Client: The target is PqqD, the pyrroloquinoline quinone biosynthesis peptide chaperone from an unclassified Caballeronia.

Target sequence: MNIPMARARPRLRAPFRIEWDAYRRTVAIVHPLGRAELNRSAGEILSLCDGTRALDDIIDALEARFHATGLAADVSRFIDEARSRGWLD

Starting nanobody, numbered sequentially: QVQLVESGGGLVQPGGSLRLSCAASRSISDMDRVGWYRQAPGKERESVASHLLWDLKYYADSVKGRFTISRDNAKNTVYLQMNSLKPEDTAVYYCTTYDWLQGEESWGQGTQVTVSS

Consultant: All the structures and binding effects I describe are computed predictions, not laboratory measurements.

Client: What's the verdict on the nanobody mutations Leu52Ile, Leu53Phe, Leu56Met and Tyr98Phe together? In CDR2, Leu52 touches target Asp74 and Arg77, Leu53 touches Asn39, Ser41, Ala42 and Phe78, and Leu56 touches Glu81. In CDR3, Tyr98 contacts target Leu71 and hydrogen-bonds to Thr69's backbone.

Consultant: Favourable: predicted binding improves, and this becomes the parent sequence. Phe53 adds target Ile45 and Asp74, while Met56 adds Phe78, Arg85 and Trp87. Ile52 gives up Asp74, and Phe98 loses the hydrogen bond. Broader hydrophobic packing probably outweighs those losses.

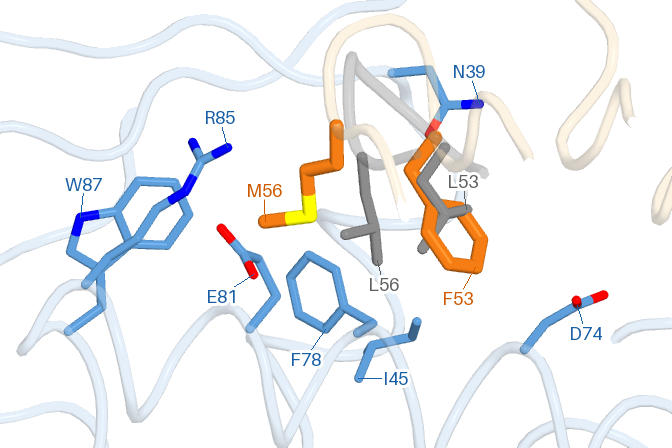
Leu53Phe and Leu56Met near target Ile45, Phe78 and Trp87, with old side chains gray, new ones orange and target residues blue. The close-ups each come from a single predicted structure, whose polar contacts are dashed; the text goes by what most predictions agree on, which may be fewer bonds.

Client: How would Arg33Asn with Gly103Met change the interaction? Arg33, in CDR1, forms a salt bridge with target Asp74; Gly103, in CDR3, has no stable contact.

Consultant: It would weaken it sharply, leaving no reliable modelled pose. Losing the salt bridge is a plausible cause, though methionine could also disturb CDR3.

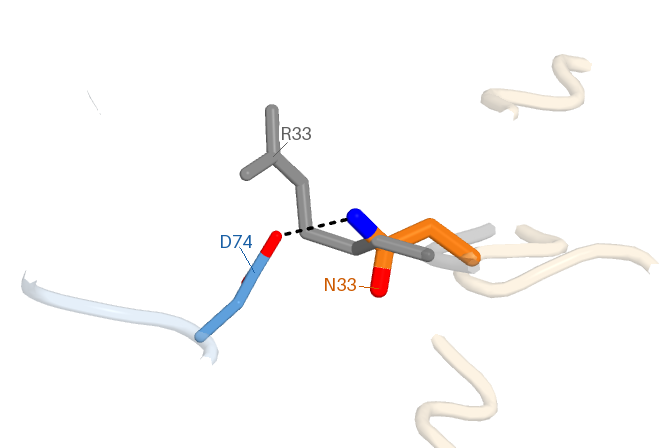
Arg33Asn beside target Asp74.

Client: Does the Asp30Tyr, Asp32Leu, Arg33Tyr and Leu101Val variant lose affinity? Asp30 grazes target Asn39, Asp32 hydrogen-bonds to Asn39 and Ser41, Arg33 pairs with Asp74, and CDR3's Leu101 brushes Phe66.

Consultant: Yes, a large loss is predicted, with no convincing placement. Stripping CDR1 of its hydrogen bonds and salt bridge may be responsible, but I can't single out a mutation.

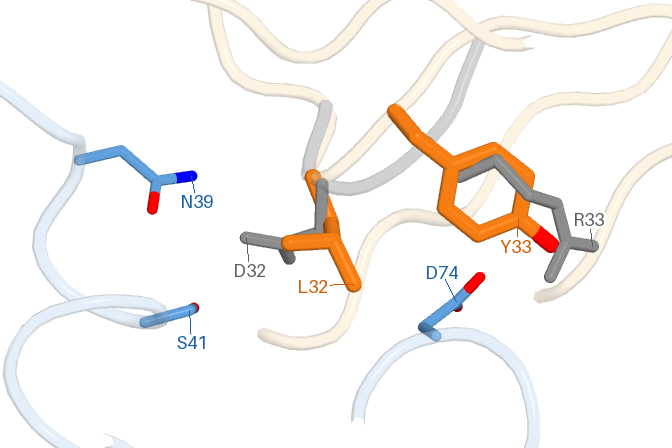
Asp32Leu and Arg33Tyr overlaid on the parent's pose, near target Asn39, Ser41 and Asp74.

Client: Any binding benefit from Phe98Trp? Phe98 rests on target Leu71.

Consultant: None. It's a major predicted liability. Trp98 keeps Leu71 and adds Gly70. Elsewhere, binder Met56 loses target Arg85 and Trp87, while binder Asp55 gains a salt bridge to Arg85. The bigger ring may shift the nanobody, though the contacts don't fully explain such a drop.

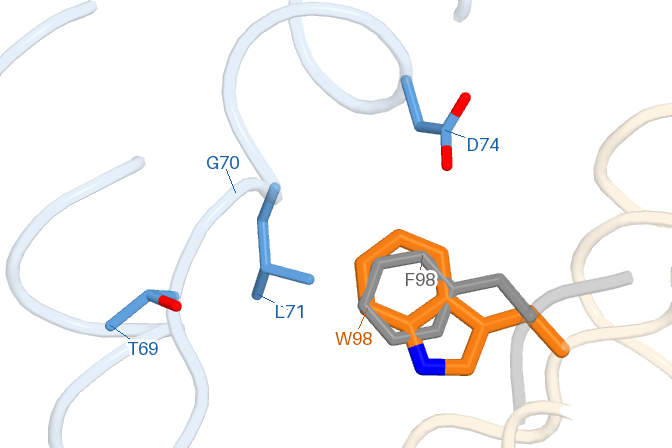
Phe98Trp beside target Thr69, Gly70, Leu71 and Asp74.

Client: What's the verdict on Asp30Tyr, Asp55Tyr, Tyr58Leu and Phe98Leu? Asp30 skims target Asn39, and Asp55 has no consistent partner. Tyr58, in CDR2, lies against target Arg77, and Phe98 against Leu71.

Consultant: Strongly unfavourable, with much weaker predicted binding and no dependable pose. Replacing the aromatic contacts could matter, as could the added tyrosines' bulk.

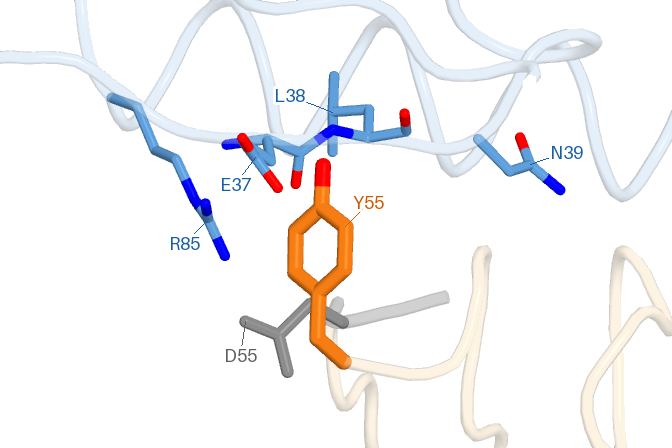
Asp55Tyr overlaid on the parent's pose, near target Glu37, Leu38, Asn39 and Arg85.

Client: How would Met56Pro change the interaction? Met56 covers target Phe78, Glu81, Arg85 and Trp87.

Consultant: It would weaken it greatly in the prediction, and the complex becomes uncertain. Proline probably can't reach across that patch, and its restricted backbone may distort CDR2.

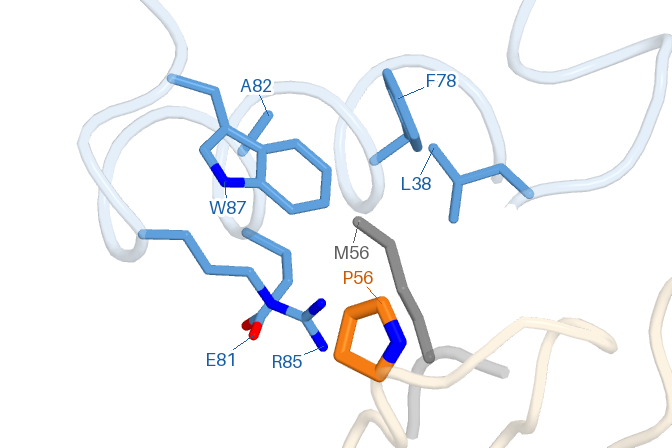
Met56Pro overlaid on the parent's pose, near target Phe78, Glu81, Arg85 and Trp87.

Client: Does the Tyr58Arg variant lose affinity? Tyr58 leans on target Arg77.

Consultant: Yes, predicted affinity falls steeply, and no trustworthy pose emerges. An aromatic ring can sit favourably against arginine, whereas another positive charge probably repels it.

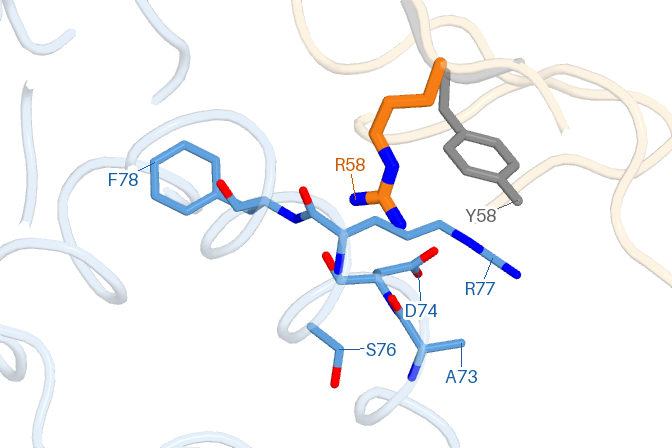
Tyr58Arg overlaid on the parent's pose, near target Asp74 and Arg77.

Client: Any binding benefit from Leu101Glu? Leu101 makes only glancing contact with target Phe66.

Consultant: Yes, a predicted benefit, so this is the new parent sequence. Glu101 forms a salt bridge with target Arg65. A marginal hydrophobic contact seems worth trading for a charge pair.

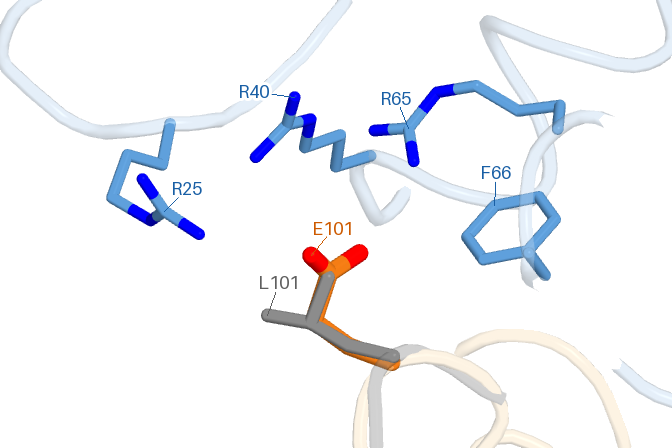
Leu101Glu near target Arg65 and Phe66.

Client: What's the verdict on Trp54Arg with Glu105Arg? Trp54, in CDR2, touches target Thr26, Leu38 and Asn39. Glu105, in CDR3, has no lasting contact.

Consultant: Favourable: modelled binding improves, and both mutations carry forward. Arg54 keeps target Leu38 and forms a salt bridge with Glu37, while Arg105 hydrogen-bonds to Thr69's backbone. Long hydrogen-bond donors appear to suit both places, though either could supply the gain.

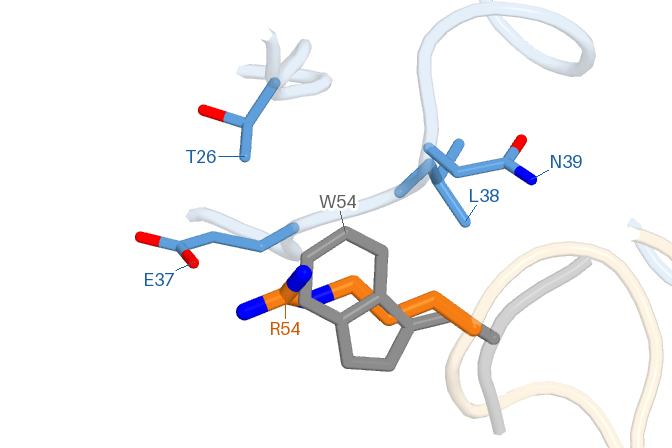
Trp54Arg near target Thr26, Glu37, Leu38 and Asn39.

Client: How would Arg33Lys with Met56Phe change the interaction? Arg33 pairs with target Asp74, and Met56 now touches Leu38, Phe78, Glu81, Arg85 and Trp87.

Consultant: It would strengthen it, by prediction, giving a new parent sequence. Lys33 preserves the salt bridge, although it sits near the target's positive Arg77. Phe56 keeps the same patch except Leu38. Nearby, binder Ile52 regains target Asp74, binder Trp100 loses a hydrogen bond to it, and binder Arg54 shifts its packing to Asn39. A ring may fit well against target Phe78 and Trp87, but neither mutation appears alone.

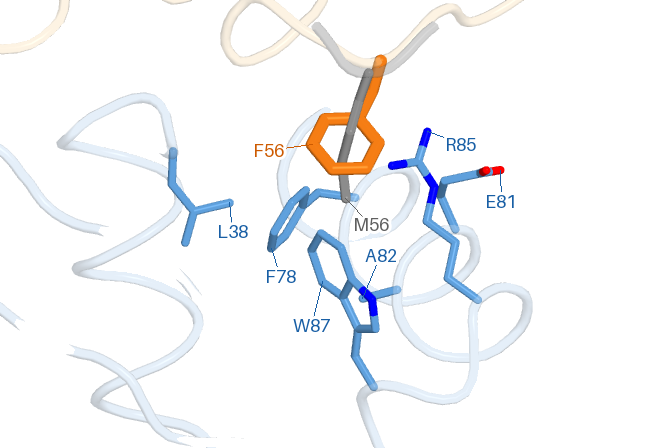
Met56Phe near target Phe78, Glu81, Arg85 and Trp87.

Client: Does the Glu101Thr variant lose affinity? Glu101 pairs with target Arg65 but also lies near the negative Glu44.

Consultant: Yes, predicted affinity drops. Thr101 settles against target Phe66, and binder Arg105 gains a hydrogen bond to Gly70's backbone. Neither apparently makes up for the salt bridge, consistent with glutamate also beating leucine here.

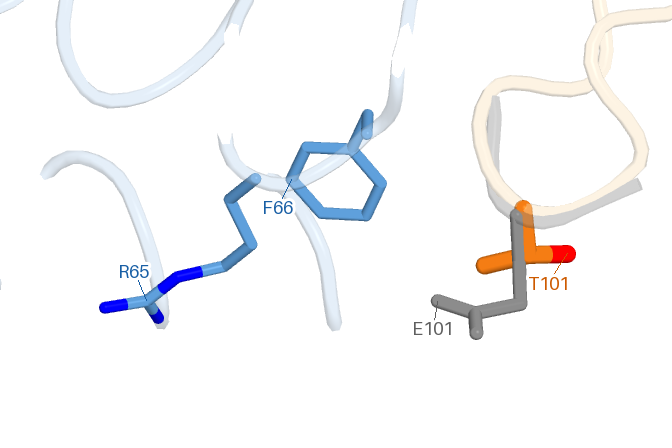
Glu101Thr near target Arg65 and Phe66.

Client: Any binding benefit from Phe53Gly? Phe53 nestles among target Asn39, Ser41, Ala42, Ile45, Asp74 and Phe78.

Consultant: None. It's a severe predicted liability, with no credible docking. Glycine presumably leaves that pocket empty and loosens the loop.

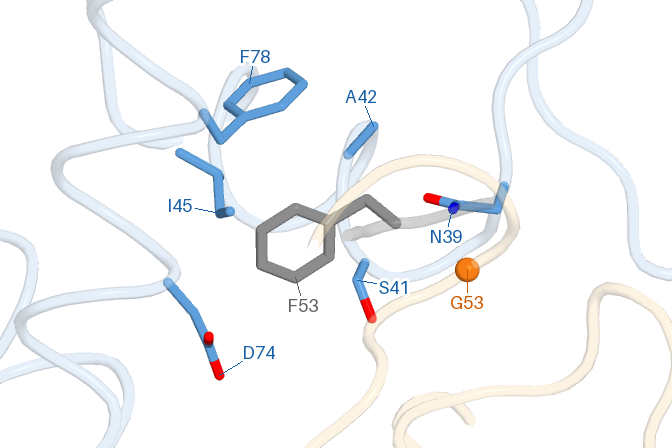
Phe53Gly among target Asn39, Ser41, Ala42, Ile45, Asp74 and Phe78.

Client: What's the verdict on Phe53Leu, restoring the starting residue in that same pocket?

Consultant: Unfavourable, with weaker predicted binding. Leu53 retains target Asn39, Ser41, Ala42 and Phe78 but misses Ile45 and Asp74. Its shorter reach likely underfills the pocket, suggesting that Phe53 contributed to the first variant's gain.

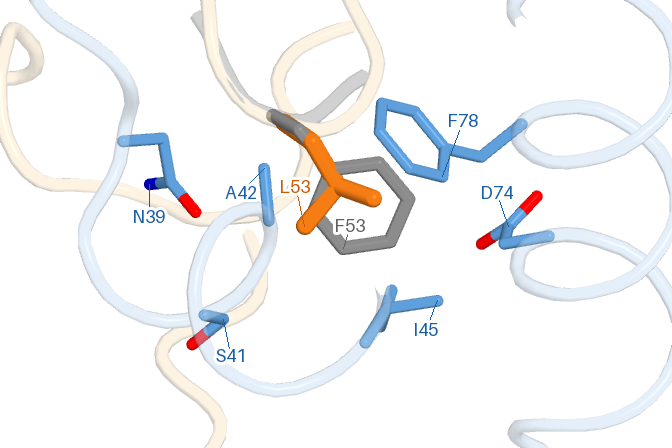
Phe53Leu near target Ala42, Ile45, Asp74 and Phe78.

Client: How would Phe53Asn with Arg105Ser change the interaction? Phe53 fills the pocket between target Ile45 and Phe78, and Arg105 hydrogen-bonds to Thr69's backbone.

Consultant: It would weaken it drastically, leaving the modelled pose unresolved. Asparagine is probably too small and polar for the pocket, and serine may fall short of Thr69.

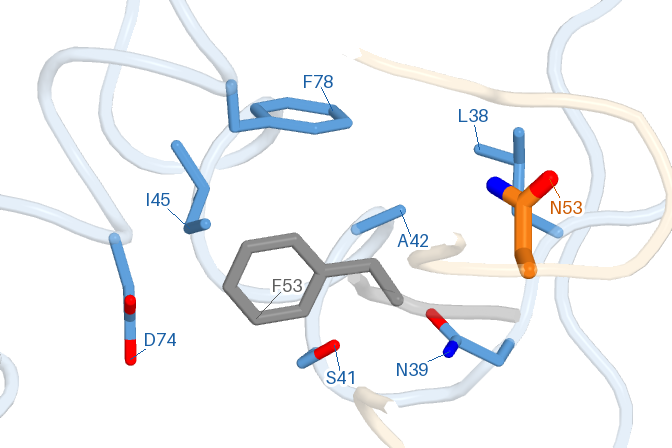
Phe53Asn near target Asn39, Ile45 and Phe78.

Client: Does the Phe53Leu and Trp100Ser variant lose affinity? Alongside Phe53's pocket, CDR3's Trp100 contacts target Ser41, Ile45, Phe66, Leu71 and Val75.

Consultant: Yes, the predicted loss is large, and the pose becomes unreliable. Phe53Leu alone costs less and still docks, so removing Trp100 from its hydrophobic bed likely does the extra damage.

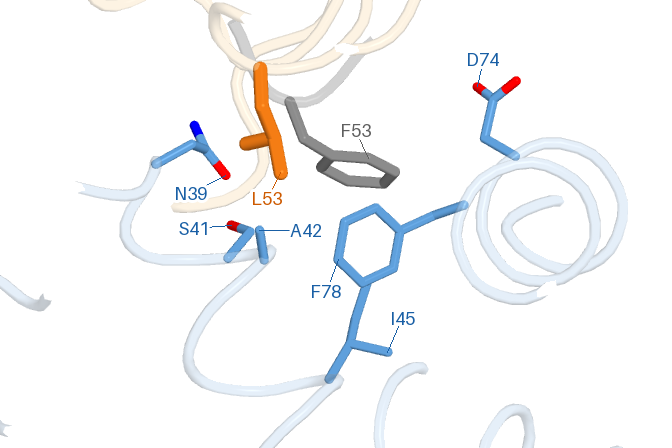
Phe53Leu overlaid on the parent's pose, near target Ala42, Ile45 and Phe78.

Client: Any binding benefit from Arg54Asn with Tyr58Trp? Arg54 now hydrogen-bonds to the backbone of target Glu37 and Leu38 and touches Asn39. Tyr58 rests on Arg77.

Consultant: None. It's a predicted liability. Asn54 has no stable contact, Trp58 stays on target Arg77, and binder Phe53 loses Asp74. Asparagine's short reach is a likely cause, but the larger ring may contribute.

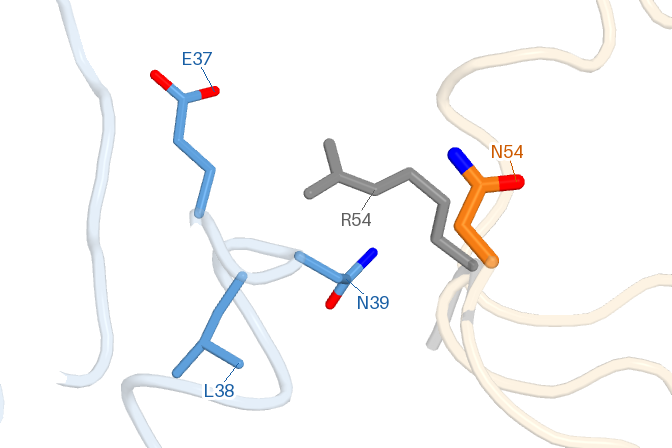
Arg54Asn near target Glu37, Leu38 and Asn39.

Client: What's the verdict on Ile52Lys with Phe53His? Ile52 touches target Asp74 and Arg77, and Phe53 occupies the pocket by Ile45 and Phe78.

Consultant: Very unfavourable: predicted binding is far weaker, with no clear pose. Lysine may repel Arg77, and histidine may be too polar for the pocket.

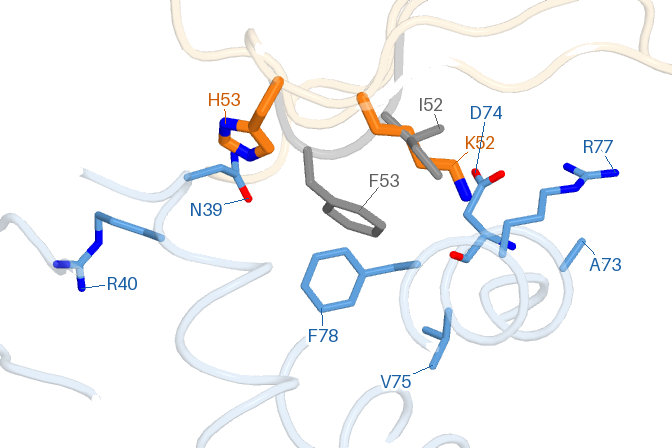
Ile52Lys and Phe53His overlaid on the parent's pose, near target Asp74, Arg77 and Phe78.

Client: How would Ile52Asn alone change the interaction, given Ile52's packing against target Asp74 and Arg77?

Consultant: It's expected to weaken it. Asn52 loses Arg77 and only grazes Asp74. Binder Phe53 gains a backbone hydrogen bond to target Asn39, and binder Arg54 packs against Glu37 and Leu38, but these apparently can't replace isoleucine's nonpolar contact.

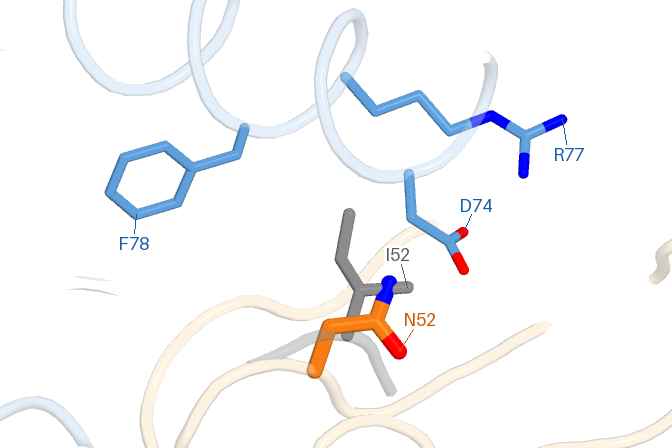
Ile52Asn near target Asp74, Arg77 and Phe78.

Client: Does the Lys33Leu variant lose affinity? Lys33 forms a salt bridge with target Asp74 while sitting close to Arg77.

Consultant: Yes, affinity is predicted to fall. Leu33 hardly reaches Asp74, binder Ile52 loses that residue too, and binder Arg105 loses its bond to target Thr69. The salt bridge seems to outweigh any repulsion from Arg77.

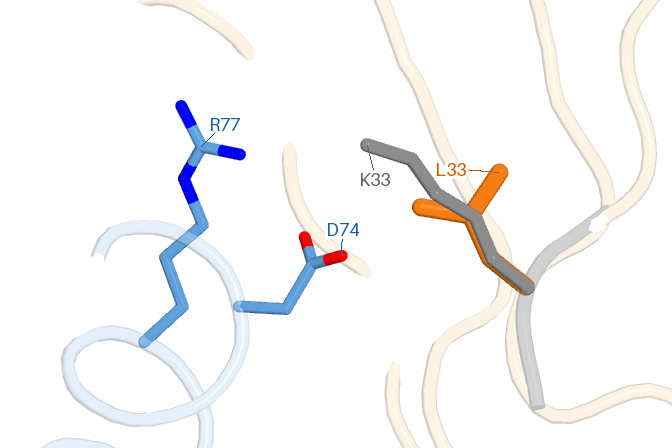
Lys33Leu near target Asp74 and Arg77.

Client: Which design comes out best overall?

Consultant: The current parent sequence, carrying Arg33Lys, Leu52Ile, Leu53Phe, Trp54Arg, Leu56Phe, Tyr98Phe, Leu101Glu and Glu105Arg. It's predicted to bind far better than the start, with a confidently modelled interface.

Its sequence is: QVQLVESGGGLVQPGGSLRLSCAASRSISDMDKVGWYRQAPGKERESVASHIFRDFKYYADSVKGRFTISRDNAKNTVYLQMNSLKPEDTAVYYCTTFDWEQGERSWGQGTQVTVSS

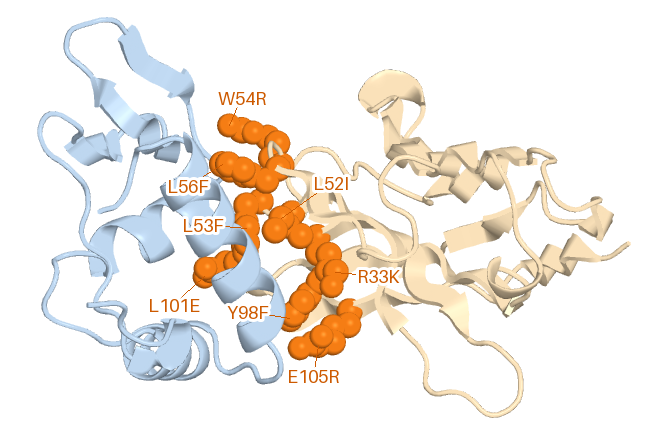
The whole final complex, with the target pale blue, the binder pale orange and side chains that differ from the start as orange spheres.

Client: What does this target want from a binder?

Consultant: The predictions favour an aromatic core. Binder Phe53 fills the pocket by target Ile45 and Phe78, and binder Trp100 covers Ile45, Phe66, Leu71 and Val75. Around them, binder Phe56 lies on target Phe78 and Trp87, Phe98 on Leu71, and Tyr58 and the nonpolar Ile52 on Arg77.

At the rim, they favour matched charges: positive at binder position 33 for target Asp74, and negative at 101 for Arg65. Binder Arg54 and Arg105 reach the target's backbone, and binder Asp32 hydrogen-bonds to Asn39 and Ser41, though none of these was changed alone.

They argue against smaller or polar residues at binder positions 53 and 100, asparagine at 52, proline at 56, arginine at 58, tryptophan at 98, and removing either salt bridge.